The binder covered a mostly helical surface of a DUF6477 family protein from uncultured Celeribacter sp., where a patch of leucine, alanine and valine lay among many arginines.

Target sequence: MSSALLQLNRLRRPRLLLRAARLGVPQYCRARTLKRLLPDKRHAPGEQILRALLILEQDLDHARRARDAQYESARHVEVLIALLSEAGRLAAVPAIPFPGMAVPPPPQTAVGIGKTTW

Starting minibinder: PKRSRMYRIVLAKLREAAAKGSLETILRIAGRWMKAVQENPELRAEEEEENVTAAEADRELEEEAA

Structure prediction before any mutation:
Amino acid sequence: MSSALLQLNRLRRPRLLLRAARLGVPQYCRARTLKRLLPDKRHAPGEQILRALLILEQDLDHARRARDAQYESARHVEVLIALLSEAGRLAAVPAIPFPGMAVPPPPQTAVGIGKTTW
Amino acid sequence: PKRSRMYRIVLAKLREAAAKGSLETILRIAGRWMKAVQENPELRAEEEEENVTAAEADRELEEEAA
């Protein structure tokens, strides 16, 4: 499992922020959001994008707890939406290329299945 | 339940905004909640004392929808 995914799964944040972010995920526009949040890394591999978003989120959470005058909750929710969405994209990529779909390099022989789409 | 009545009203409004597909409304509602938390020590203490993981928030969101 990705270390960035593990880090995200362990984050603890205010309940309402996480719920707002989850409810906002269906409206996530990846290209627009990443261009705004990570202009230098928007084309990077998913693991790098997730790590960069985690850094942004951690900075926002620090500012929230410190009551920084520049803290904006809308920005924090937007980053959390991106985090949840990008984590879902990364988790959907199999760690093993064919984890349950069994592209069977060996079974050209009668291993069992007379017809397979793989 | 330990959650204030205002929190429950806000969550219901968030669900309604999500059903309409309005991210702008979701962000506005969350912003108003965070301002209320800053201005109300009781809400602030409740919010800060009960940080949760995304998985916990998801389970609670599903549970309260039932």

The binder's first two helices rested on target L16, A20, L23 and V77, while a loop and the acidic fourth helix met target R12, R15, R19 and R22. Every structure and effect described here was computed by prediction, not measured. Each candidate was made from, and compared with, the best design so far, called the reference.

## Candidate 1: E60S and E64N

With E60S and E64N, predicted binding held. Both helix 4 glutamates gave up salt bridges, E60 to target R15 and R19, and E64 to R19. Serine hydrogen-bonded to target R15 and made a backbone hydrogen bond with R19, perhaps compensating, while asparagine found no lasting partner. The starting design remained the reference.

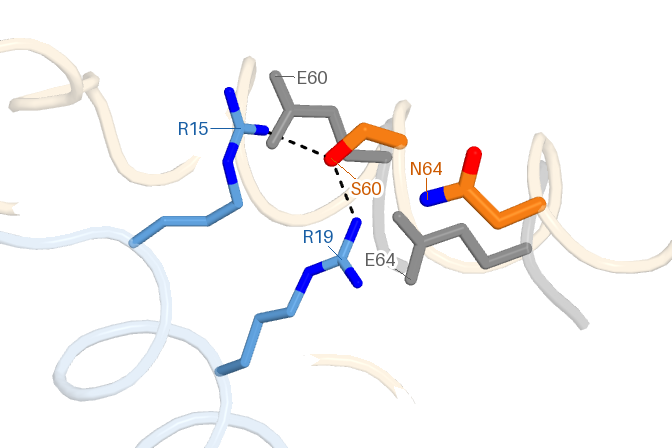
E60S and E64N near target R15 and R19, with old side chains gray, new ones orange and target residues blue. Dashes in these pictures mark polar contacts in a single prediction; the description keeps to bonds found in a majority of the models.

## Candidate 2: A57W and E60D

The A57W and E60D variant showed poorer predicted binding and was dropped. Tryptophan reached beyond target L18 to R22 and L84, but binder D58 and L61 lost some packing, suggesting crowding along helix 4. The shorter aspartate bridged target R15 but no longer R19, so either edit could have been responsible.

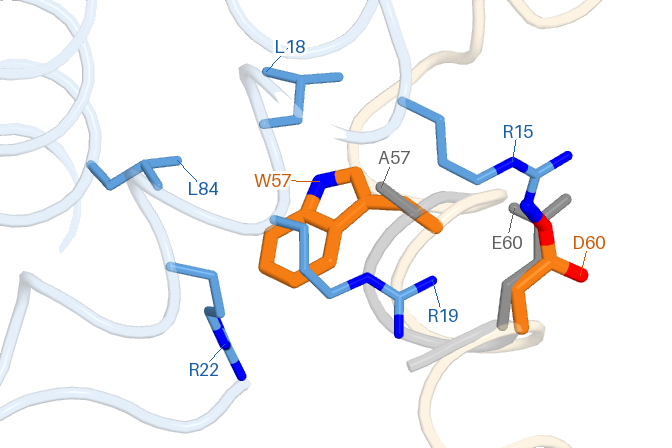
A57W and E60D among target R15, L18, R19, R22 and L84.

## Candidate 3: A30L and A57L

Modelled affinity following A30L and A57L turned out about the same, and neither was kept. In helix 2, L30 packed against target L16, L17, A20 and V77, a patch alanine had only grazed. Binder L57 touched target R19 as well as L18. However, binder L14 left target L16 and binder M34 left L17, possibly cancelling the gains.

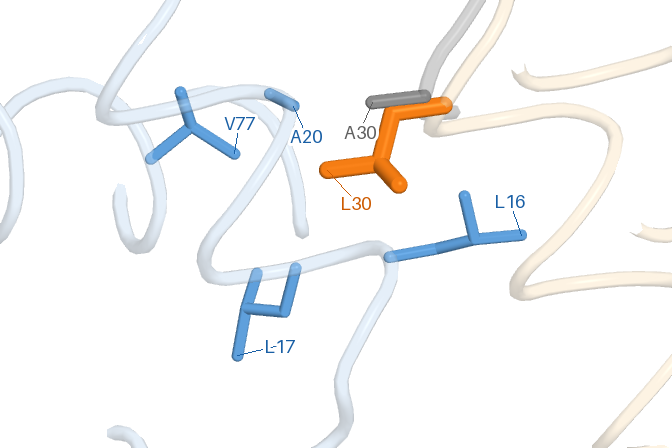
A30L against target L16, L17, A20 and V77.

## Candidate 4: L14Y and E64D

For L14Y and E64D, computed binding held steady, so the reference stood. In helix 1, tyrosine kept leucine's contacts with target L16 and A20, added R19, and hydrogen-bonded to the L16 backbone. Binder D64 lost the salt bridge to target R19. The edits may have offset each other or mattered little.

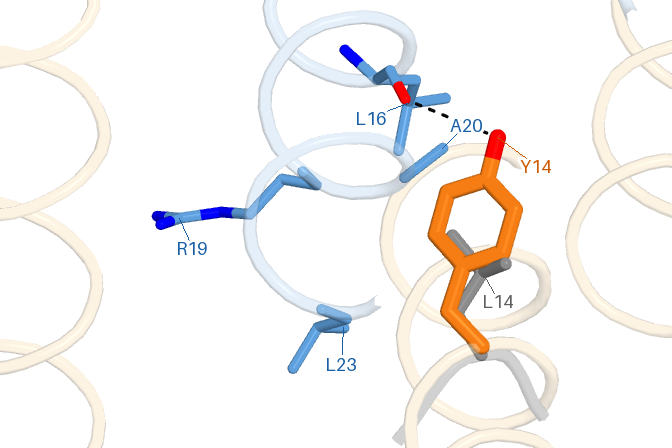
L14Y beside target L16, R19, A20 and L23.

## Candidate 5: G21K and I26E

The G21K and I26E variant showed weaker modelled binding and was set aside. The loop lysine settled against target Q27. In helix 2, glutamate kept target L23 and hydrogen-bonded to the G24 backbone, but lost A20. Putting a charge beside nonpolar residues plausibly cost more than that bond returned.

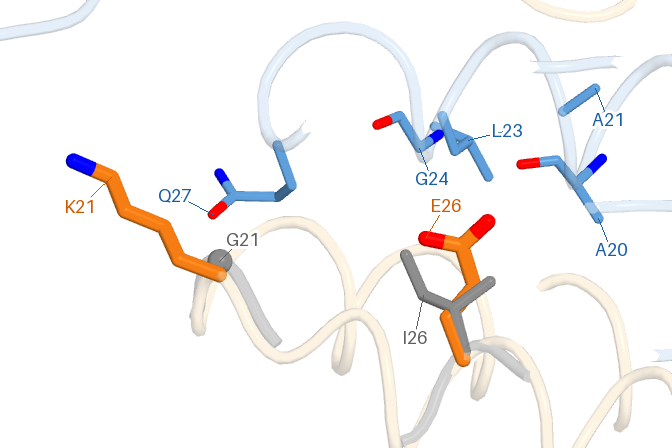
G21K and I26E near target A20, L23, G24 and Q27.

## Candidate 6: R3F and A30V

Predicted affinity following R3F and A30V turned out higher, and this became the reference. Binder R3, in helix 1, had sat near target R15 and R19, so replacing it probably relieved charge repulsion, although phenylalanine made no stable contact. Valine packed against target V77, which alanine had only brushed. Neither edit was tested alone.

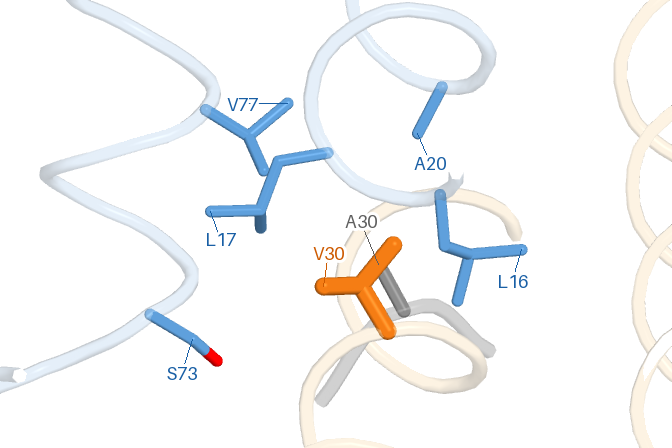
A30V facing target L16, L17, A20, S73 and V77.

## Candidate 7: L11M and E60Q

With L11M and E60Q, predicted binding improved, and both were carried forward. Methionine in helix 1 lay against target R19, as leucine had. Glutamine traded salt bridges with target R15 and R19 for a hydrogen bond to R15. These contacts did not explain the gain.

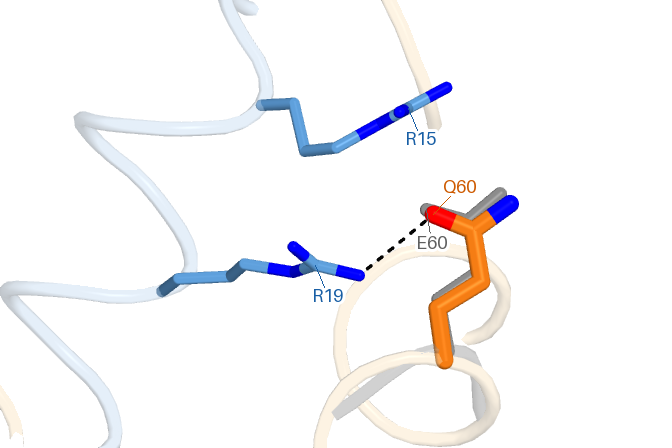
E60Q beside target R15 and R19.

## Candidate 8: Y7G and A18V

The Y7G and A18V variant showed far poorer predicted binding and was discarded. Binder Y7 had covered target R15 and L16 and hydrogen-bonded to R19, whereas glycine, which also tends to loosen helices, did none of this. Further along helix 1, valine kept alanine's contact with target L23, making the missing ring the likelier cause.

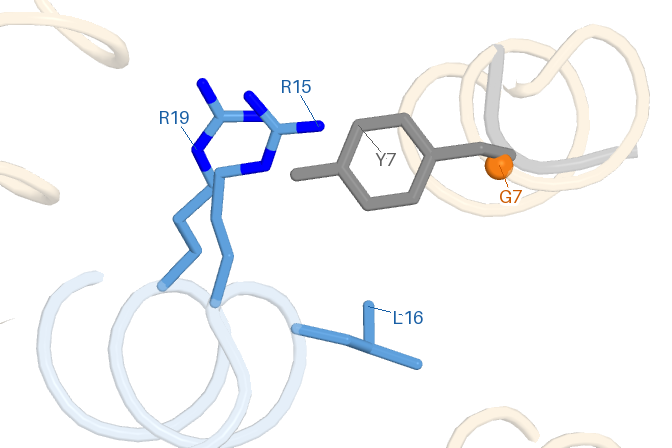
Y7G near target R15, L16 and R19.

## Candidate 9: V30A and A57G

Computed affinity following V30A and A57G came out lower, leaving the reference in place. Binder position 30 gave up firm contact with target L16 and V77, and position 57 lost target L18. Trimming both side chains probably left the interface less well filled.

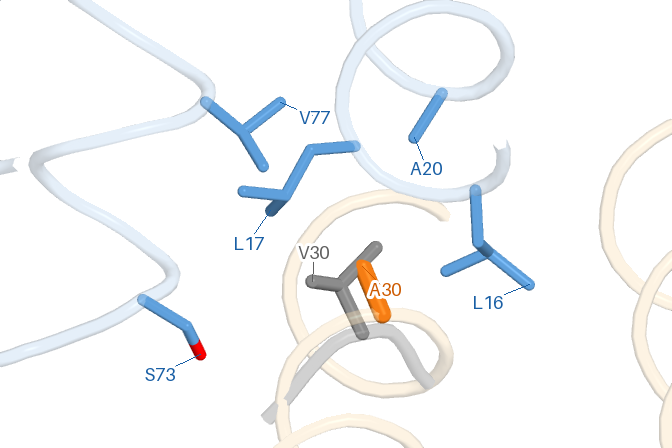
V30A opposite target L16, A20, S73 and V77.

## Candidate 10: I26P and Q38E

With I26P and Q38E, modelled binding worsened greatly, and neither was kept. Proline lost isoleucine's contact with target L23 and, lacking a backbone amide hydrogen, may have distorted helix 2. Glutamate leaned on target R67, which glutamine had scarcely reached, but this did not rescue the pair.

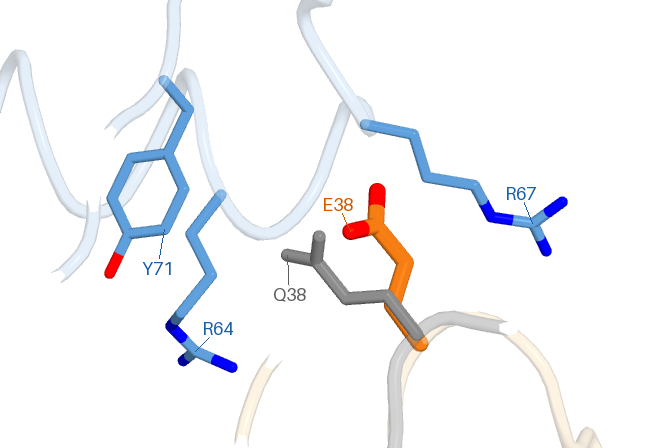
Q38E near target R64, R67 and Y71.

## Candidate 11: Y7F and Q60E

The Y7F and Q60E variant showed better predicted binding and became the reference. Phenylalanine stayed on target R15 and L16 and packed against R19 in place of tyrosine's hydrogen bond. The restored binder E60 again bridged both arginines. Arginine offers a greasy stem and a charged tip, so a ring and an acid may have complemented each other.

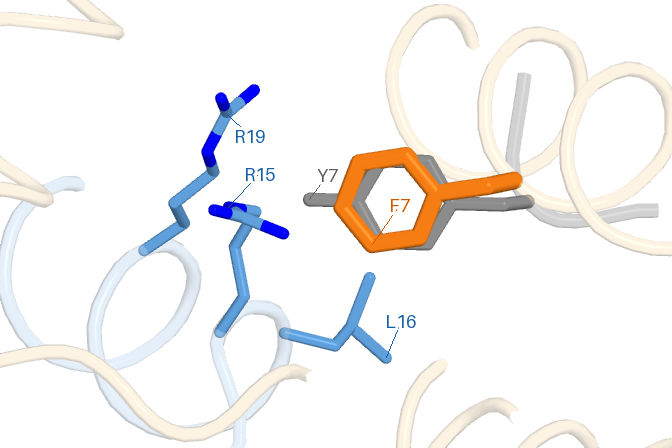
Y7F against target R15, L16 and R19.

## Candidate 12: V10L and A18Q

Expected affinity following V10L and A18Q turned out much lower, and the pair was dropped. Leucine lost valine's contact with target L16, as did nearby binder L14, while glutamine still touched target L23. The larger side chains may have disturbed how helix 1 sat.

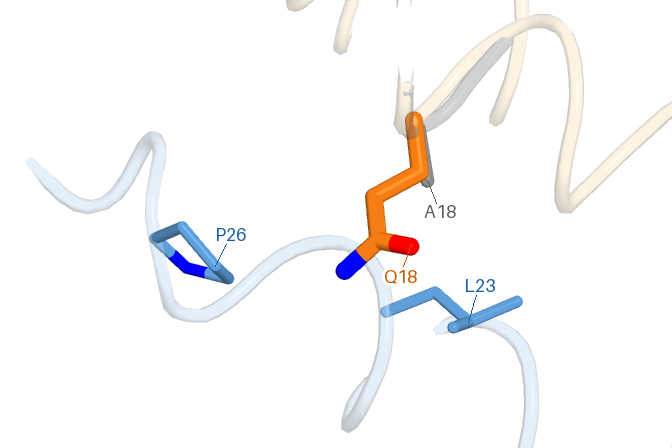
A18Q beside target L23 and P26.

## Candidate 13: L27D and D58N

For L27D and D58N, predicted binding held, and the reference was unchanged. Aspartate in helix 2 kept target A74 but lost V77. Asparagine in helix 4 replaced the salt bridge to target R22 with a hydrogen bond. Neither lost interaction appeared essential.

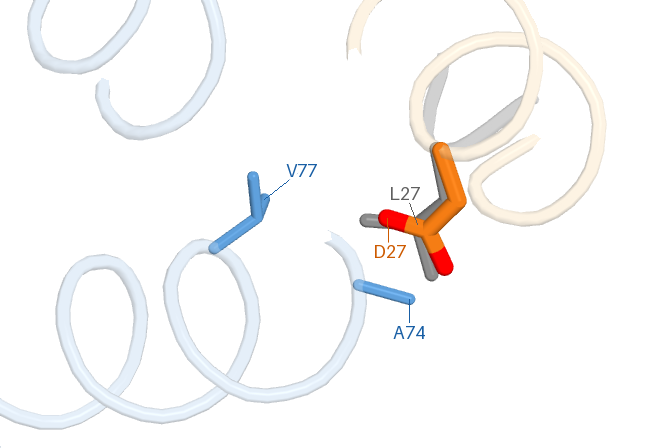
L27D near target A74 and V77.

## Candidate 14: W33L and D58I

The W33L and D58I variant showed poorer computed binding and was not kept. In helix 2, leucine touched target L16 as tryptophan had, but binder V10 and L14 lost their hold on it. Isoleucine stayed against target R22 without the salt bridge. Looser packing or the lost polar pairing could have contributed.

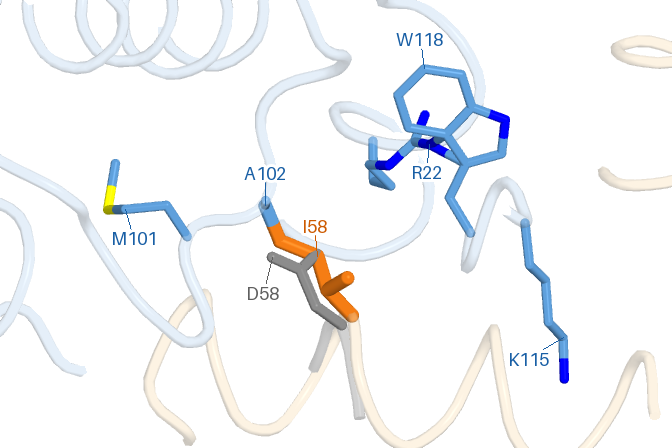
D58I among target R22, M101, A102, K115 and W118.

## Candidate 15: T53A and L61N

Modelled affinity following T53A and L61N was far lower, so the reference stood. Binder loop position 53 let go of target R12, and position 61 in helix 4 lost target R19 and R22. The whole binder shifted, suggesting that one or both original residues had helped anchor it.

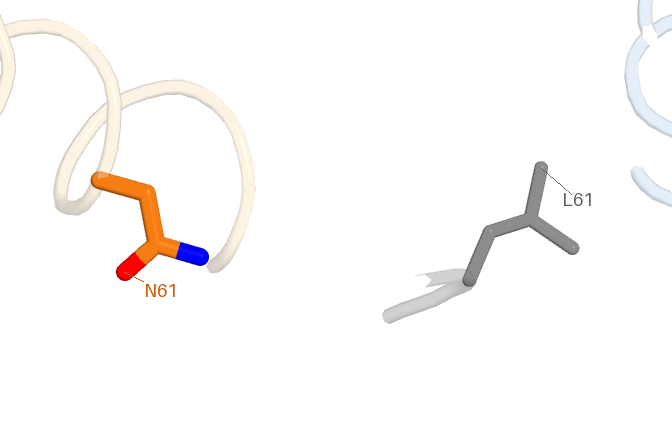
L61N, with the old binder laid onto the new pose.

## Candidate 16: E50D and V52Q

With the loop edits E50D and V52Q, predicted binding worsened, and both were dropped. Aspartate kept the salt bridge to target R15 but lost the hydrogen bond between their backbones. Glutamine preserved valine's contacts with target R13 and R15. Binder E60 and L61 lost some packing, hinting that the disturbance spread to helix 4.

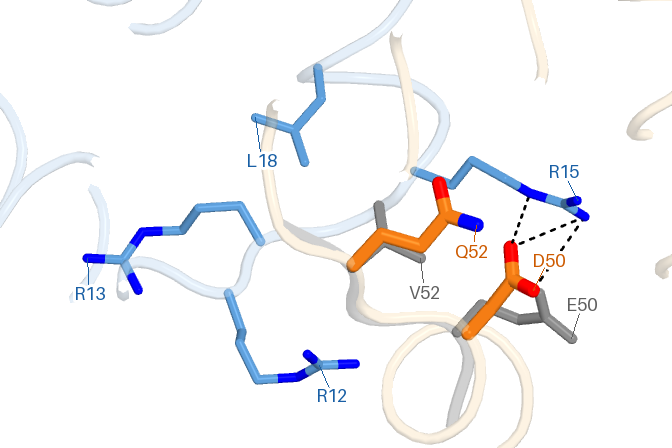
E50D and V52Q beside target R12, R13, R15 and L18.

## Candidate 17: L23T and L61D

The L23T and L61D variant showed weaker predicted binding and was set aside. Threonine in helix 2 only skimmed target Q27, where leucine had packed. Aspartate gained a salt bridge to target R19 but lost R22, and binder F7 and E60 stopped packing against R19. The added charge pair apparently could not make up for these losses.

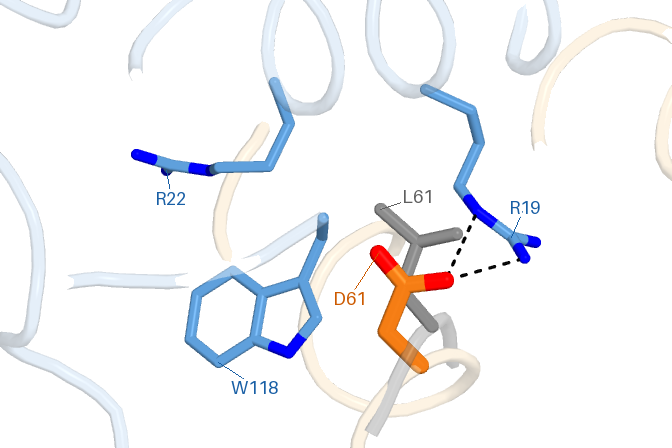
L61D near target R19, R22 and W118.

## The final design

Candidate 11 was the best overall. It carried R3F, Y7F, L11M and A30V, had a confidently modelled interface, and was predicted to bind far better than the start.

Final sequence: PKFSRMFRIVMAKLREAAAKGSLETILRIVGRWMKAVQENPELRAEEEEENVTAAEADRELEEEAA

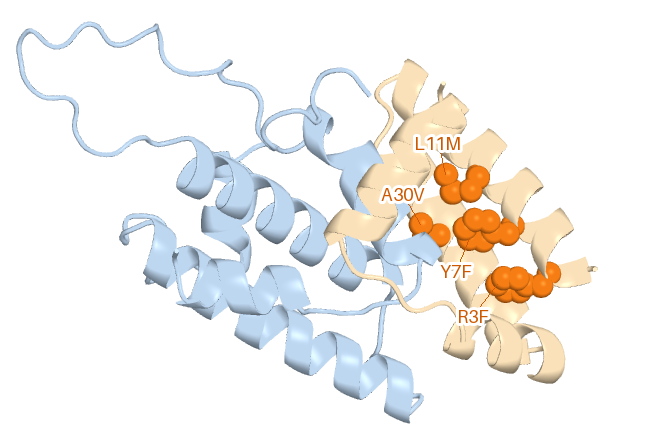
The final complex, with the target pale blue, the binder pale orange and side chains that differ from the start as orange spheres.

The predictions favored closely fitting nonpolar side chains over the target's L16, A20, L23 and V77, supplied by binder F7, V10, M11, L14, A18, I26, V30 and W33. That meant rings at 7 and 33, a small residue at 18 and valine at 30. Among the target's arginines, they favored the loop's backbone hydrogen bonds at binder 50 and 52, packing from T53, A57 and L61, and no positive charge at 3. Acids at binder 50, 56, 58, 60 and 64 paired with those arginines, though 58, 60 and 64 tolerated neutral polar replacements.

Because edits came in pairs, each positional preference remained an inference. On that footing, the predictions disfavored glycine or proline in the contacting helices, extra bulk at binder 10 and 18, tryptophan at 57, and polar side chains in place of I26 or L61.